# A nanobody against a bacterial 2Fe-2S domain

The target is a bacterial protein containing a 2Fe-2S iron-sulfur cluster binding domain, and the binder is a nanobody. All structures here are models, so every effect on binding is a prediction rather than a measurement.

Target sequence: MADDTIQLEVDLDGAHHTLACGRNEPLLTAMLRLGLKAPHSCRMGECGTCMCTLLEGKVHLRNNEVLDPDDLAQGWILACQAIADTPTVKVKFPD

Starting nanobody: QVQLVESGGGSVQAGGSLRLSCAASGQTSSIMTMGWFRQAPGKEREGVAALATLTRRTYYADSVKGRFTVSLDNAKNTVYLQMNSLKPEDTALYYCAASWLYRIYYLDESKINYWGQGTQVTVSA

Predicted starting complex, target first:
């Protein structure tokens, strides 16, 4: 089996979770597949409901119609569109 | 279903201050932006101020920059509009507004999903 997962750490509602996420799998998809109730709506990068902050690692967004350069500079990402670019990624959803 | 309830309107002399409140209830987790619009008699409703709930970024109409401040008490799902140095031209019915969309960088009425009932602000010379 190819080694195609990354370690995804998620702070959600005051709890910490560690998940295996595919290298080409959106972070939100991994969260929902493993039972986390992460905020989402459109899943298309258009509404912003899945916004979270990137605390560790790097990602790229497949589509981003909502975050401007200042948002990105402050670490905001769209979980539904984010693909991990590093072996470990940590994100925090707002309380 | 989100309900918005404004309060804090009233009459004040020019140069005075008022603070409007807007409490949101219902499915408030869907709200990405909250803000204020106003409509003076005989005029089109115009945007005043907006705040993105997650980032706390704010946007203001040029006519109110430096005089009005929008803020959010996330624990109470309540947005405020502090209005200082009020002028007679600020007289209007003020509406709380909320949107599902994060991208409300311009005060664009077409992007608003929920409206409050309005609260009257009257500024006398």
């Amino acid at each position: 089996m190819a080694d195609d997962t990354i370690q995804l750490e998620v702070d959600l509602d005051g709890a910490h979770h560690t998940l295996a996420c595919g290298r080409n799998e959106p972070l939100l998809t991994a969260m929902l597949r493993l039972g986390l109730k992460a905020p989402h709506s459109c899943r298309m990068g258009e509404c912003g409901t899945c916004m979270c902050t990137l605390l560790e690692g790097k990602v790229h967004l497949r589509n981003n119609e909502v975050l401007d350069p200042d948002d990105l500079a402050q670490g905001w990402i769209l979980a539904c569109q984010a693909i991990a670019d590093t072996p470990t990624v940590k994100v925090k959803f707002p309380d | 279903q989100v309900q918005l309830v404004e309060s804090g309107g009233g009459s004040v002399q020019a140069g005075g201050s008022l603070r409007l409140s807007c409490a949101a209830s219902g499915q408030t987790s869907s709200i990405m932006t909250m803000g204020w619009f106003r409509q003076a008699p005989g005029k089109e409703r115009e945007g005043v101020a907006a705040l993105a709930t997650l980032t706390r970024r704010t946007y203001y109409a040029d006519s109110v920059k430096g005089r009005f401040t929008v803020s959010l008490d996330n624990a109470k799902n309540t947005v405020y509009l502090q209005m200082n140095s009020l002028k007679p031209e600020d007289t209007a019915l003020y509406y709380c507004a909320a949107s599902w969309l994060y991208r409300i960088y311009y005060l664009d009425e077409s992007k608003i999903n929920y409206w409050g009932q309005g609260t009257q602000v009257t500024v006398s010379a």

Residues are numbered sequentially along each chain, not by an antibody scheme.

The starting design uses all three of its binding loops. In CDR1, Met32 rests against target Gly48 and Thr49. In CDR2, Leu54 lies against target Met51 and Pro94, Thr55 meets target Trp76, and Arg57 forms salt bridges with target Asp68, Asp70 and Asp71. In CDR3, Leu101 touches target Cys47, while Tyr102 spans the site from that cysteine to Asp71.

Each variant is made from the running best, initially this design, and compared with it. All replacements are in the nanobody.

## 1. Tyr102→Val

Tyr102 makes a backbone-to-backbone hydrogen bond with target Cys47, lies against Met51, Val66 and Asp71, and also hydrogen-bonds to Asp71. With valine here, the variant ranks worse and has no reliable pose. Valine is nonpolar but short, so it probably cannot cover the same surface, and it has no hydroxyl for the aspartate.

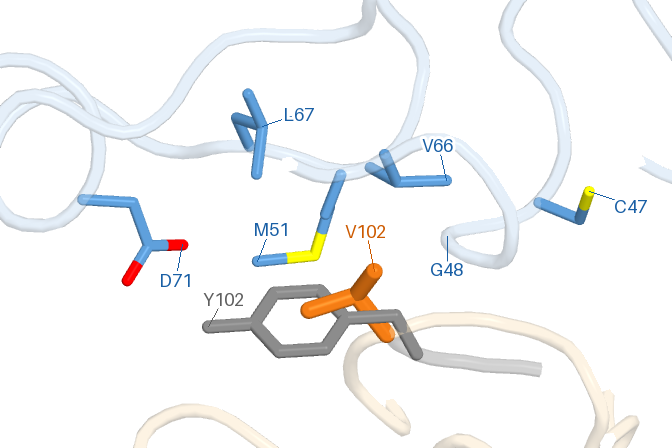
Tyr102→Val, with the old side chain in gray, the new one in orange and target residues, including Cys47, Met51, Val66 and Asp71, in blue. Here and below, any dashes link polar atoms that lie close in one sampled model; some don't hold up in repeat predictions, and the text doesn't count them.

## 2. Leu54→Asn, Tyr102→Glu, Arg103→Ala, Tyr105→Arg

Besides Leu54 and Tyr102, this variant alters two peripheral residues: Arg103 grazes target Glu65, and Tyr105 brushes target Val66 and Asp68. The combination is predicted to be damaging, and its placement is uncertain. Glutamate would bring negative charge near target Asp71, although no single replacement can be blamed.

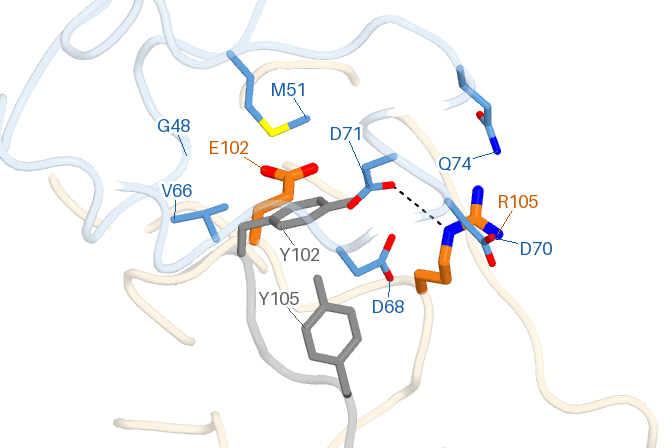
Tyr102→Glu and Tyr105→Arg, with target Met51, Val66, Asp68, Asp70 and Asp71.

## 3. Tyr102→Asn

A small amide replaces the ring that lies against target Met51 and Val66. The variant ranks worse, with no dependable binding geometry. Asparagine can donate hydrogen bonds, but likely lacks tyrosine's reach and broad nonpolar face.

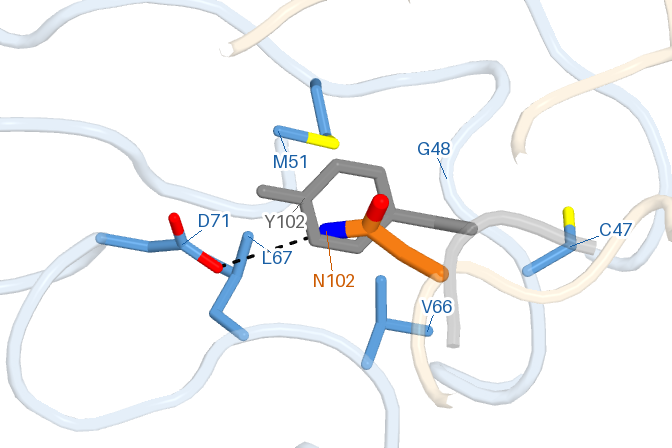
Tyr102→Asn, with target Cys47, Met51, Val66 and Asp71.

## 4. Ile104→Gly

Ile104, in CDR3, has no persistent contact with the target. Removing its side chain is predicted to be tolerated, leaving the rank about level and the running best unchanged. Glycine makes no steady contact either, though nanobody Tyr106 gains a hydrogen bond to target Asp68. The isoleucine side chain appears dispensable.

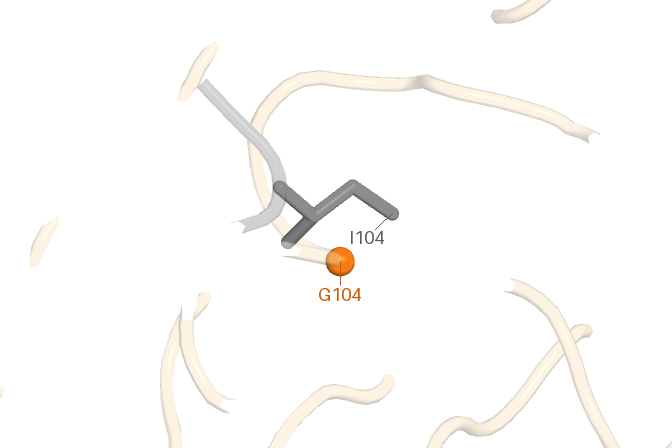
Ile104→Gly, with no target residue close enough to be drawn.

## 5. Tyr102→Ile, Tyr105→Leu

Two tyrosines become aliphatic: one in the middle of the interface, the other lightly touching target Val66 and Asp68. The pair ranks worse and cannot be placed with confidence. Losing the ring and hydroxyl at 102 could suffice to explain this, but the effect of Leu105 is not separated.

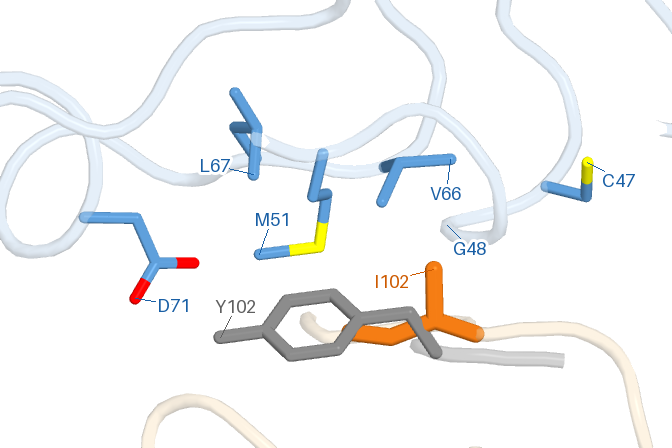
Tyr102→Ile, with target Cys47, Met51, Val66 and Asp71.

## 6. Leu54→Trp

Leu54 makes nonpolar contact with target Met51 and Pro94. Tryptophan in its place is predicted to be damaging, and no convincing pose emerges. The indole may be too bulky for the space beside the methionine.

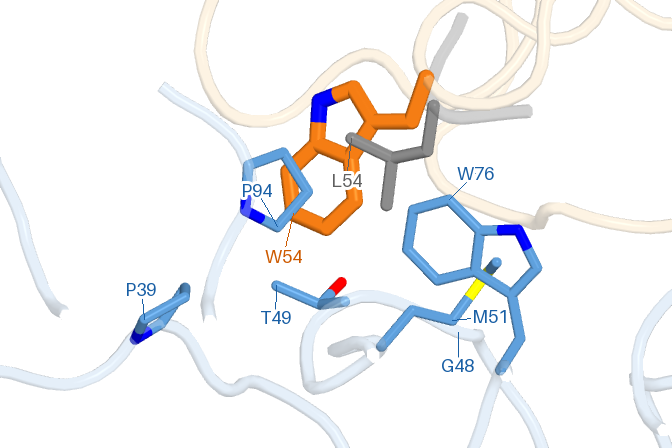
Leu54→Trp, with target Pro39, Met51, Trp76 and Pro94.

## 7. Leu54→Asp

The same leucine, beside target Met51 and Pro94, gives way to a carboxylate. This variant ranks worse and lacks a well-defined pose. Aspartate would probably have to shed water against a nonpolar patch that offers little in return.

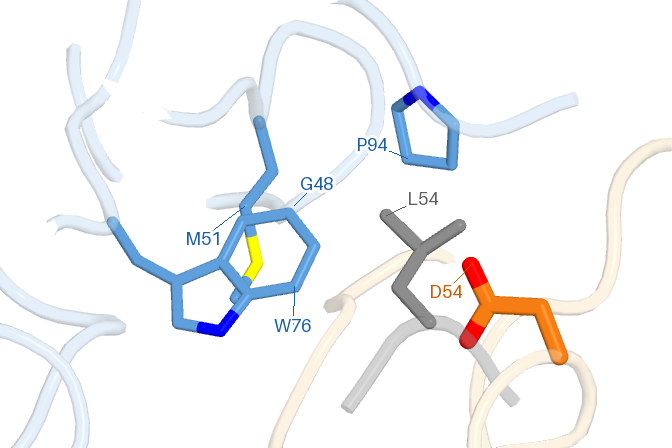
Leu54→Asp, with target Gly48, Met51, Trp76 and Pro94.

## 8. Tyr102→Thr

Threonine retains a hydroxyl at the position that hydrogen-bonds to target Asp71. The replacement is predicted to be damaging, leaving the binding mode unresolved. A hydroxyl so close to the backbone presumably cannot stand in for one at the far end of a ring.

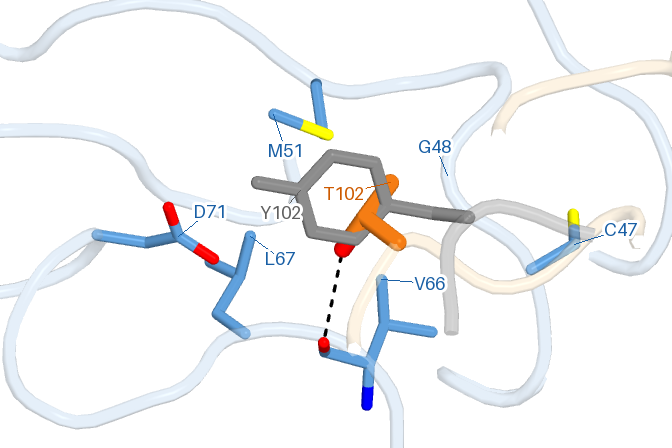
Tyr102→Thr, with target Cys47, Met51, Val66 and Asp71.

## 9. Met32→Leu

Met32 sits against the target loop at Gly48 and Thr49. With leucine, the variant ranks better and becomes the running best. Leu32 keeps the Gly48 contact but loses Thr49, so its contacts do not explain the gain. A less flexible side chain may settle more readily against the glycine's exposed backbone.

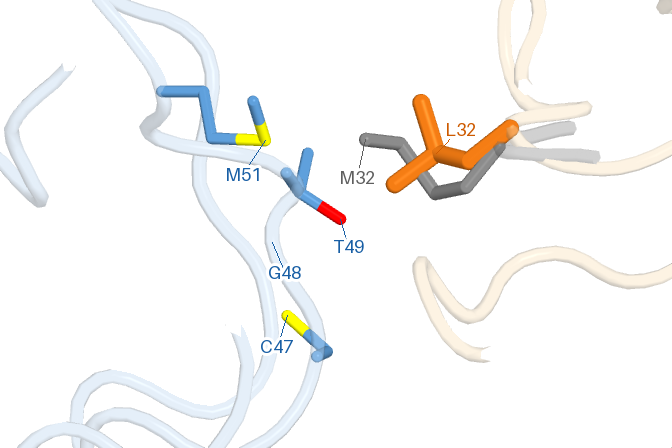
Met32→Leu, with target Cys47, Gly48, Thr49 and Met51.

## 10. Leu54→Val, Arg57→Asn, Tyr102→Gln, Tyr105→Lys

This set alters the leucine beside target Met51, the arginine at the aspartate cluster and the central tyrosine. It also replaces Tyr105, which in the running best leans on target Asp68 and hydrogen-bonds to it. The variant ranks far worse, with no trustworthy pose. Neutral Asn57 cannot form salt bridges, and Gln102 has no ring; both may contribute.

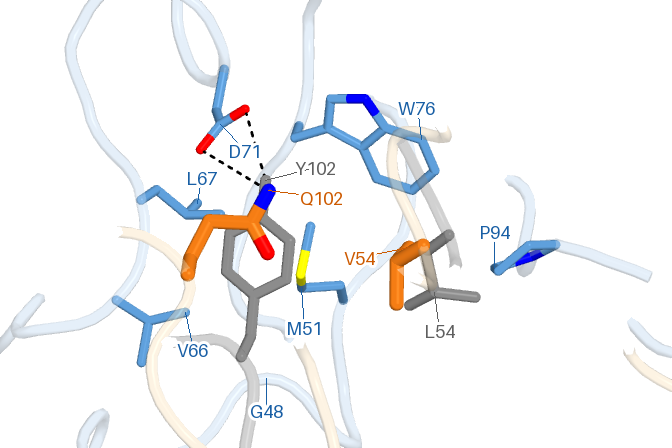
Tyr102→Gln and Leu54→Val, with target Met51, Val66, Asp71, Trp76 and Pro94.

## 11. Thr55→Ser, Arg57→Thr

Thr55 touches target Trp76, and Arg57 pairs with target Asp68, Asp70 and Asp71. Shortening both is predicted to be severely damaging, and the model finds no secure placement. Tyr102 is still present, so it evidently cannot hold the interface alone. The lost positive charge is a likely cause, though threonine's methyl group at 55 may also matter.

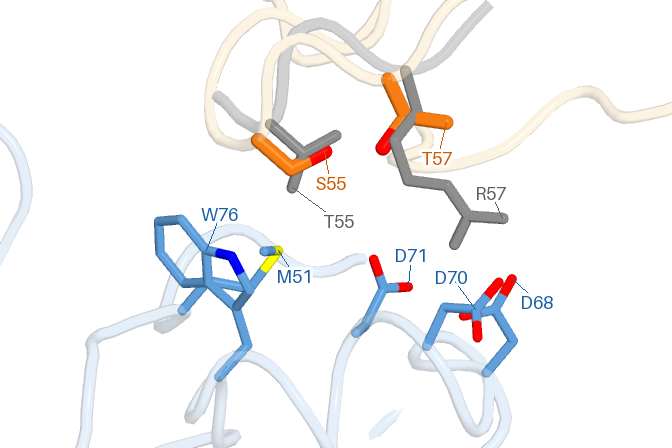
Thr55→Ser and Arg57→Thr, with target Asp68, Asp70, Asp71 and Trp76.

## 12. Leu32→Ile, Tyr102→Lys

The leucine against target Gly48 becomes its isomer, and the tyrosine between target Cys47 and Asp71 becomes a cation. Together they rank far worse, without a credible pose. Lysine might pair with Asp71, but would probably cover Met51 and Val66 poorly. The share due to Ile32 is unknown.

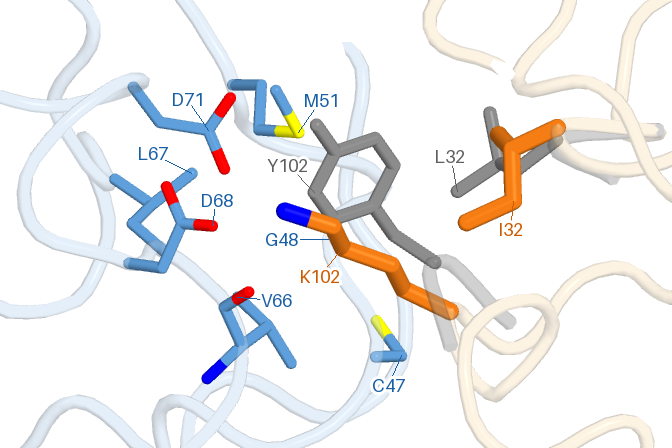
Tyr102→Lys and Leu32→Ile, laid onto the earlier design's pose, with target Cys47, Gly48, Met51, Val66 and Asp71.

## 13. Leu54→Glu, Arg57→Asn, Trp100→Leu, Tyr102→Arg

Leu54, Arg57 and Tyr102 change along with Trp100, which only skims target Cys47 and Thr49. The predicted damage is large, and the pose is again uncertain. Plausible causes include an acid beside the target's nonpolar patch, the missing charge at 57 and the missing ring at 102.

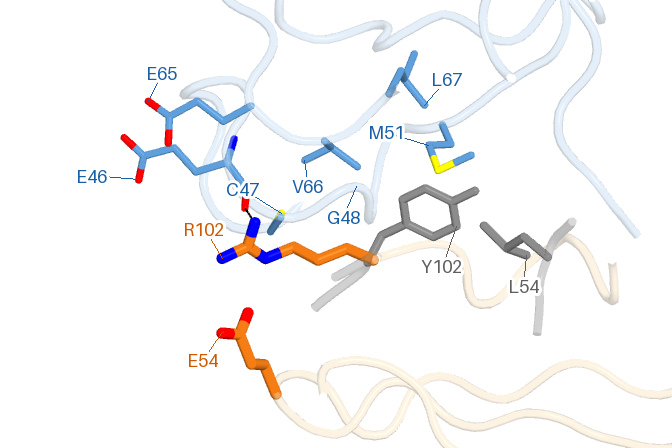
Tyr102→Arg and Leu54→Glu, with target Glu46, Cys47, Met51, Glu65 and Val66.

## 14. Trp100→Val, Glu109→Pro

Trp100 has only glancing contact with target Cys47 and Thr49, and Glu109 has no lasting contact. The pair is predicted to be tolerated: it ranks about the same and is not carried forward. Val100 just reaches Cys47, and Pro109 stays off the target. Nanobody Arg103 now rests against target Glu65 and hydrogen-bonds to its backbone. Neither original side chain seems essential.

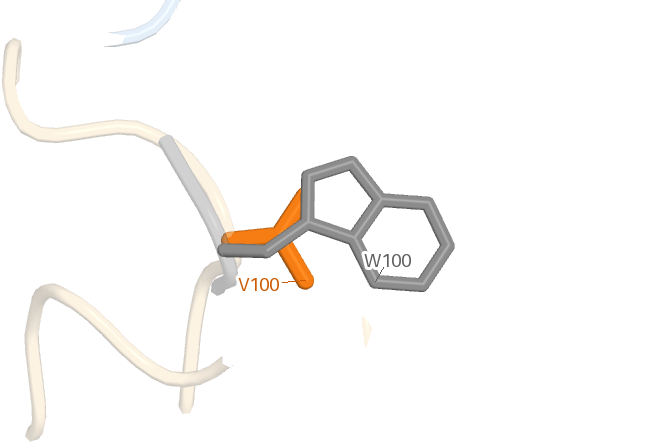
Trp100→Val, with no target residue near enough to be shown.

## 15. Arg57→Lys, Trp100→Leu, Leu107→Phe, Ile112→Tyr

Arg57 engages the target's aspartate cluster, Trp100 is marginal, and Leu107 and Ile112 make no steady target contact. This combination ranks better, and all four replacements enter the running best. Lys57 preserves the salt bridges to Asp68, Asp70 and Asp71, suggesting that a long cation is what this site needs. Leu100 still skims Cys47 and Thr49, while Phe107 and Tyr112 remain off the target. With contacts essentially unchanged, the source of the gain is unclear.

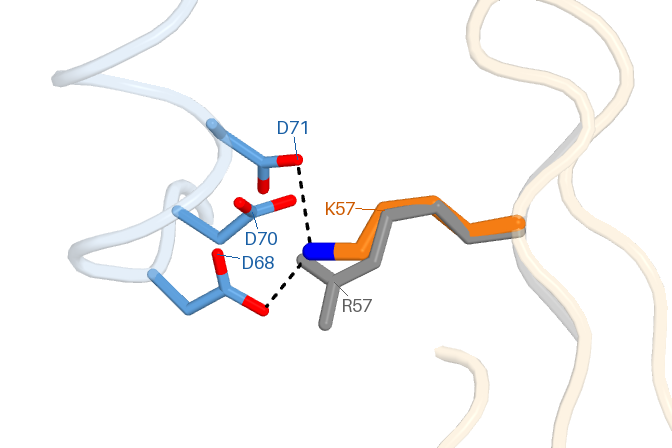
Arg57→Lys, with target Asp68, Asp70 and Asp71.

## 16. Leu54→Pro, Ile104→Lys

Leu54 lies against target Met51 and Pro94, whereas Ile104 has no regular partner. Replacing both is predicted to be advantageous, and the variant becomes the running best. Pro54 keeps Met51 and exchanges Pro94 for Trp76. Lys104 lightly touches target Glu65, and Lys57 now also lies against target Asp70. Proline's compact ring may suit the tryptophan and stiffen CDR2, while lysine may complement the acidic surface. Their contributions cannot be separated.

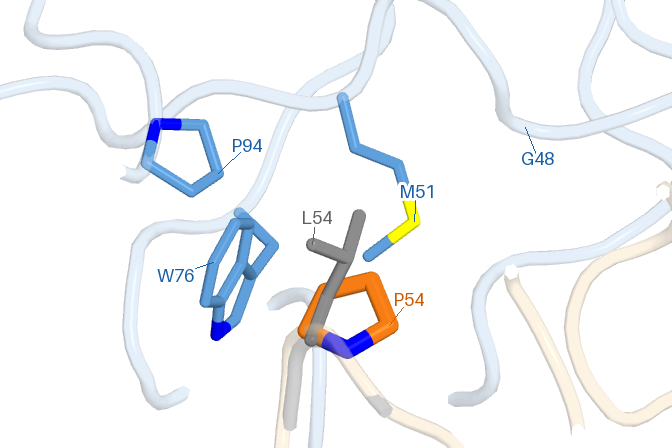
Leu54→Pro, with target Gly48, Met51, Trp76 and Pro94.

## The resulting design

Variant 16 is the best overall, ranking far better than the start, with a moderately confident predicted interface. It carries Met32→Leu, Leu54→Pro, Arg57→Lys, Trp100→Leu, Ile104→Lys, Leu107→Phe and Ile112→Tyr.

Final nanobody: QVQLVESGGGSVQAGGSLRLSCAASGQTSSILTMGWFRQAPGKEREGVAALATPTRKTYYADSVKGRFTVSLDNAKNTVYLQMNSLKPEDTALYYCAASLLYRKYYFDESKYNYWGQGTQVTVSA

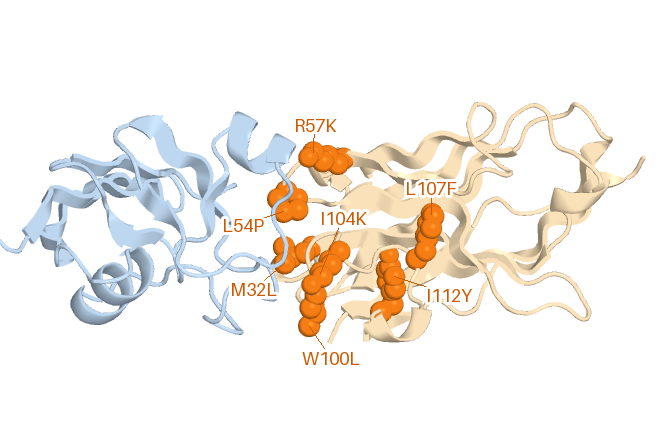
The final complex, with the target in pale blue, the nanobody in pale orange and the side chains that differ from the start as orange spheres.

## What the target wants from a binder

The predictions favor tyrosine at nanobody position 102. In the final model it hydrogen-bonds to the target's Cys47 backbone and to Asp71, and covers Met51, Val66 and Leu67. Every variant replacing it ranks worse, although no other aromatic residue was tried.

They also favor a long cation, lysine or arginine, at 57, facing target Asp68, Asp70 and Asp71. Nanobody Arg103 adds to this in the final model, with a salt bridge to Asp68 and a hydrogen bond to the Val66 backbone.

Modest nonpolar contacts complete the interface: proline or leucine at 54 against target Met51, Thr55 against Trp76, leucine at 32 against Gly48, and Leu101 against Cys47. Positions 100, 104, 107, 109 and 112 appear more permissive.

The models argue against small or nonaromatic residues at 102 and against bulk or negative charge at 54. Short neutral residues at 57 also look unfavorable, though they were tried only alongside other replacements.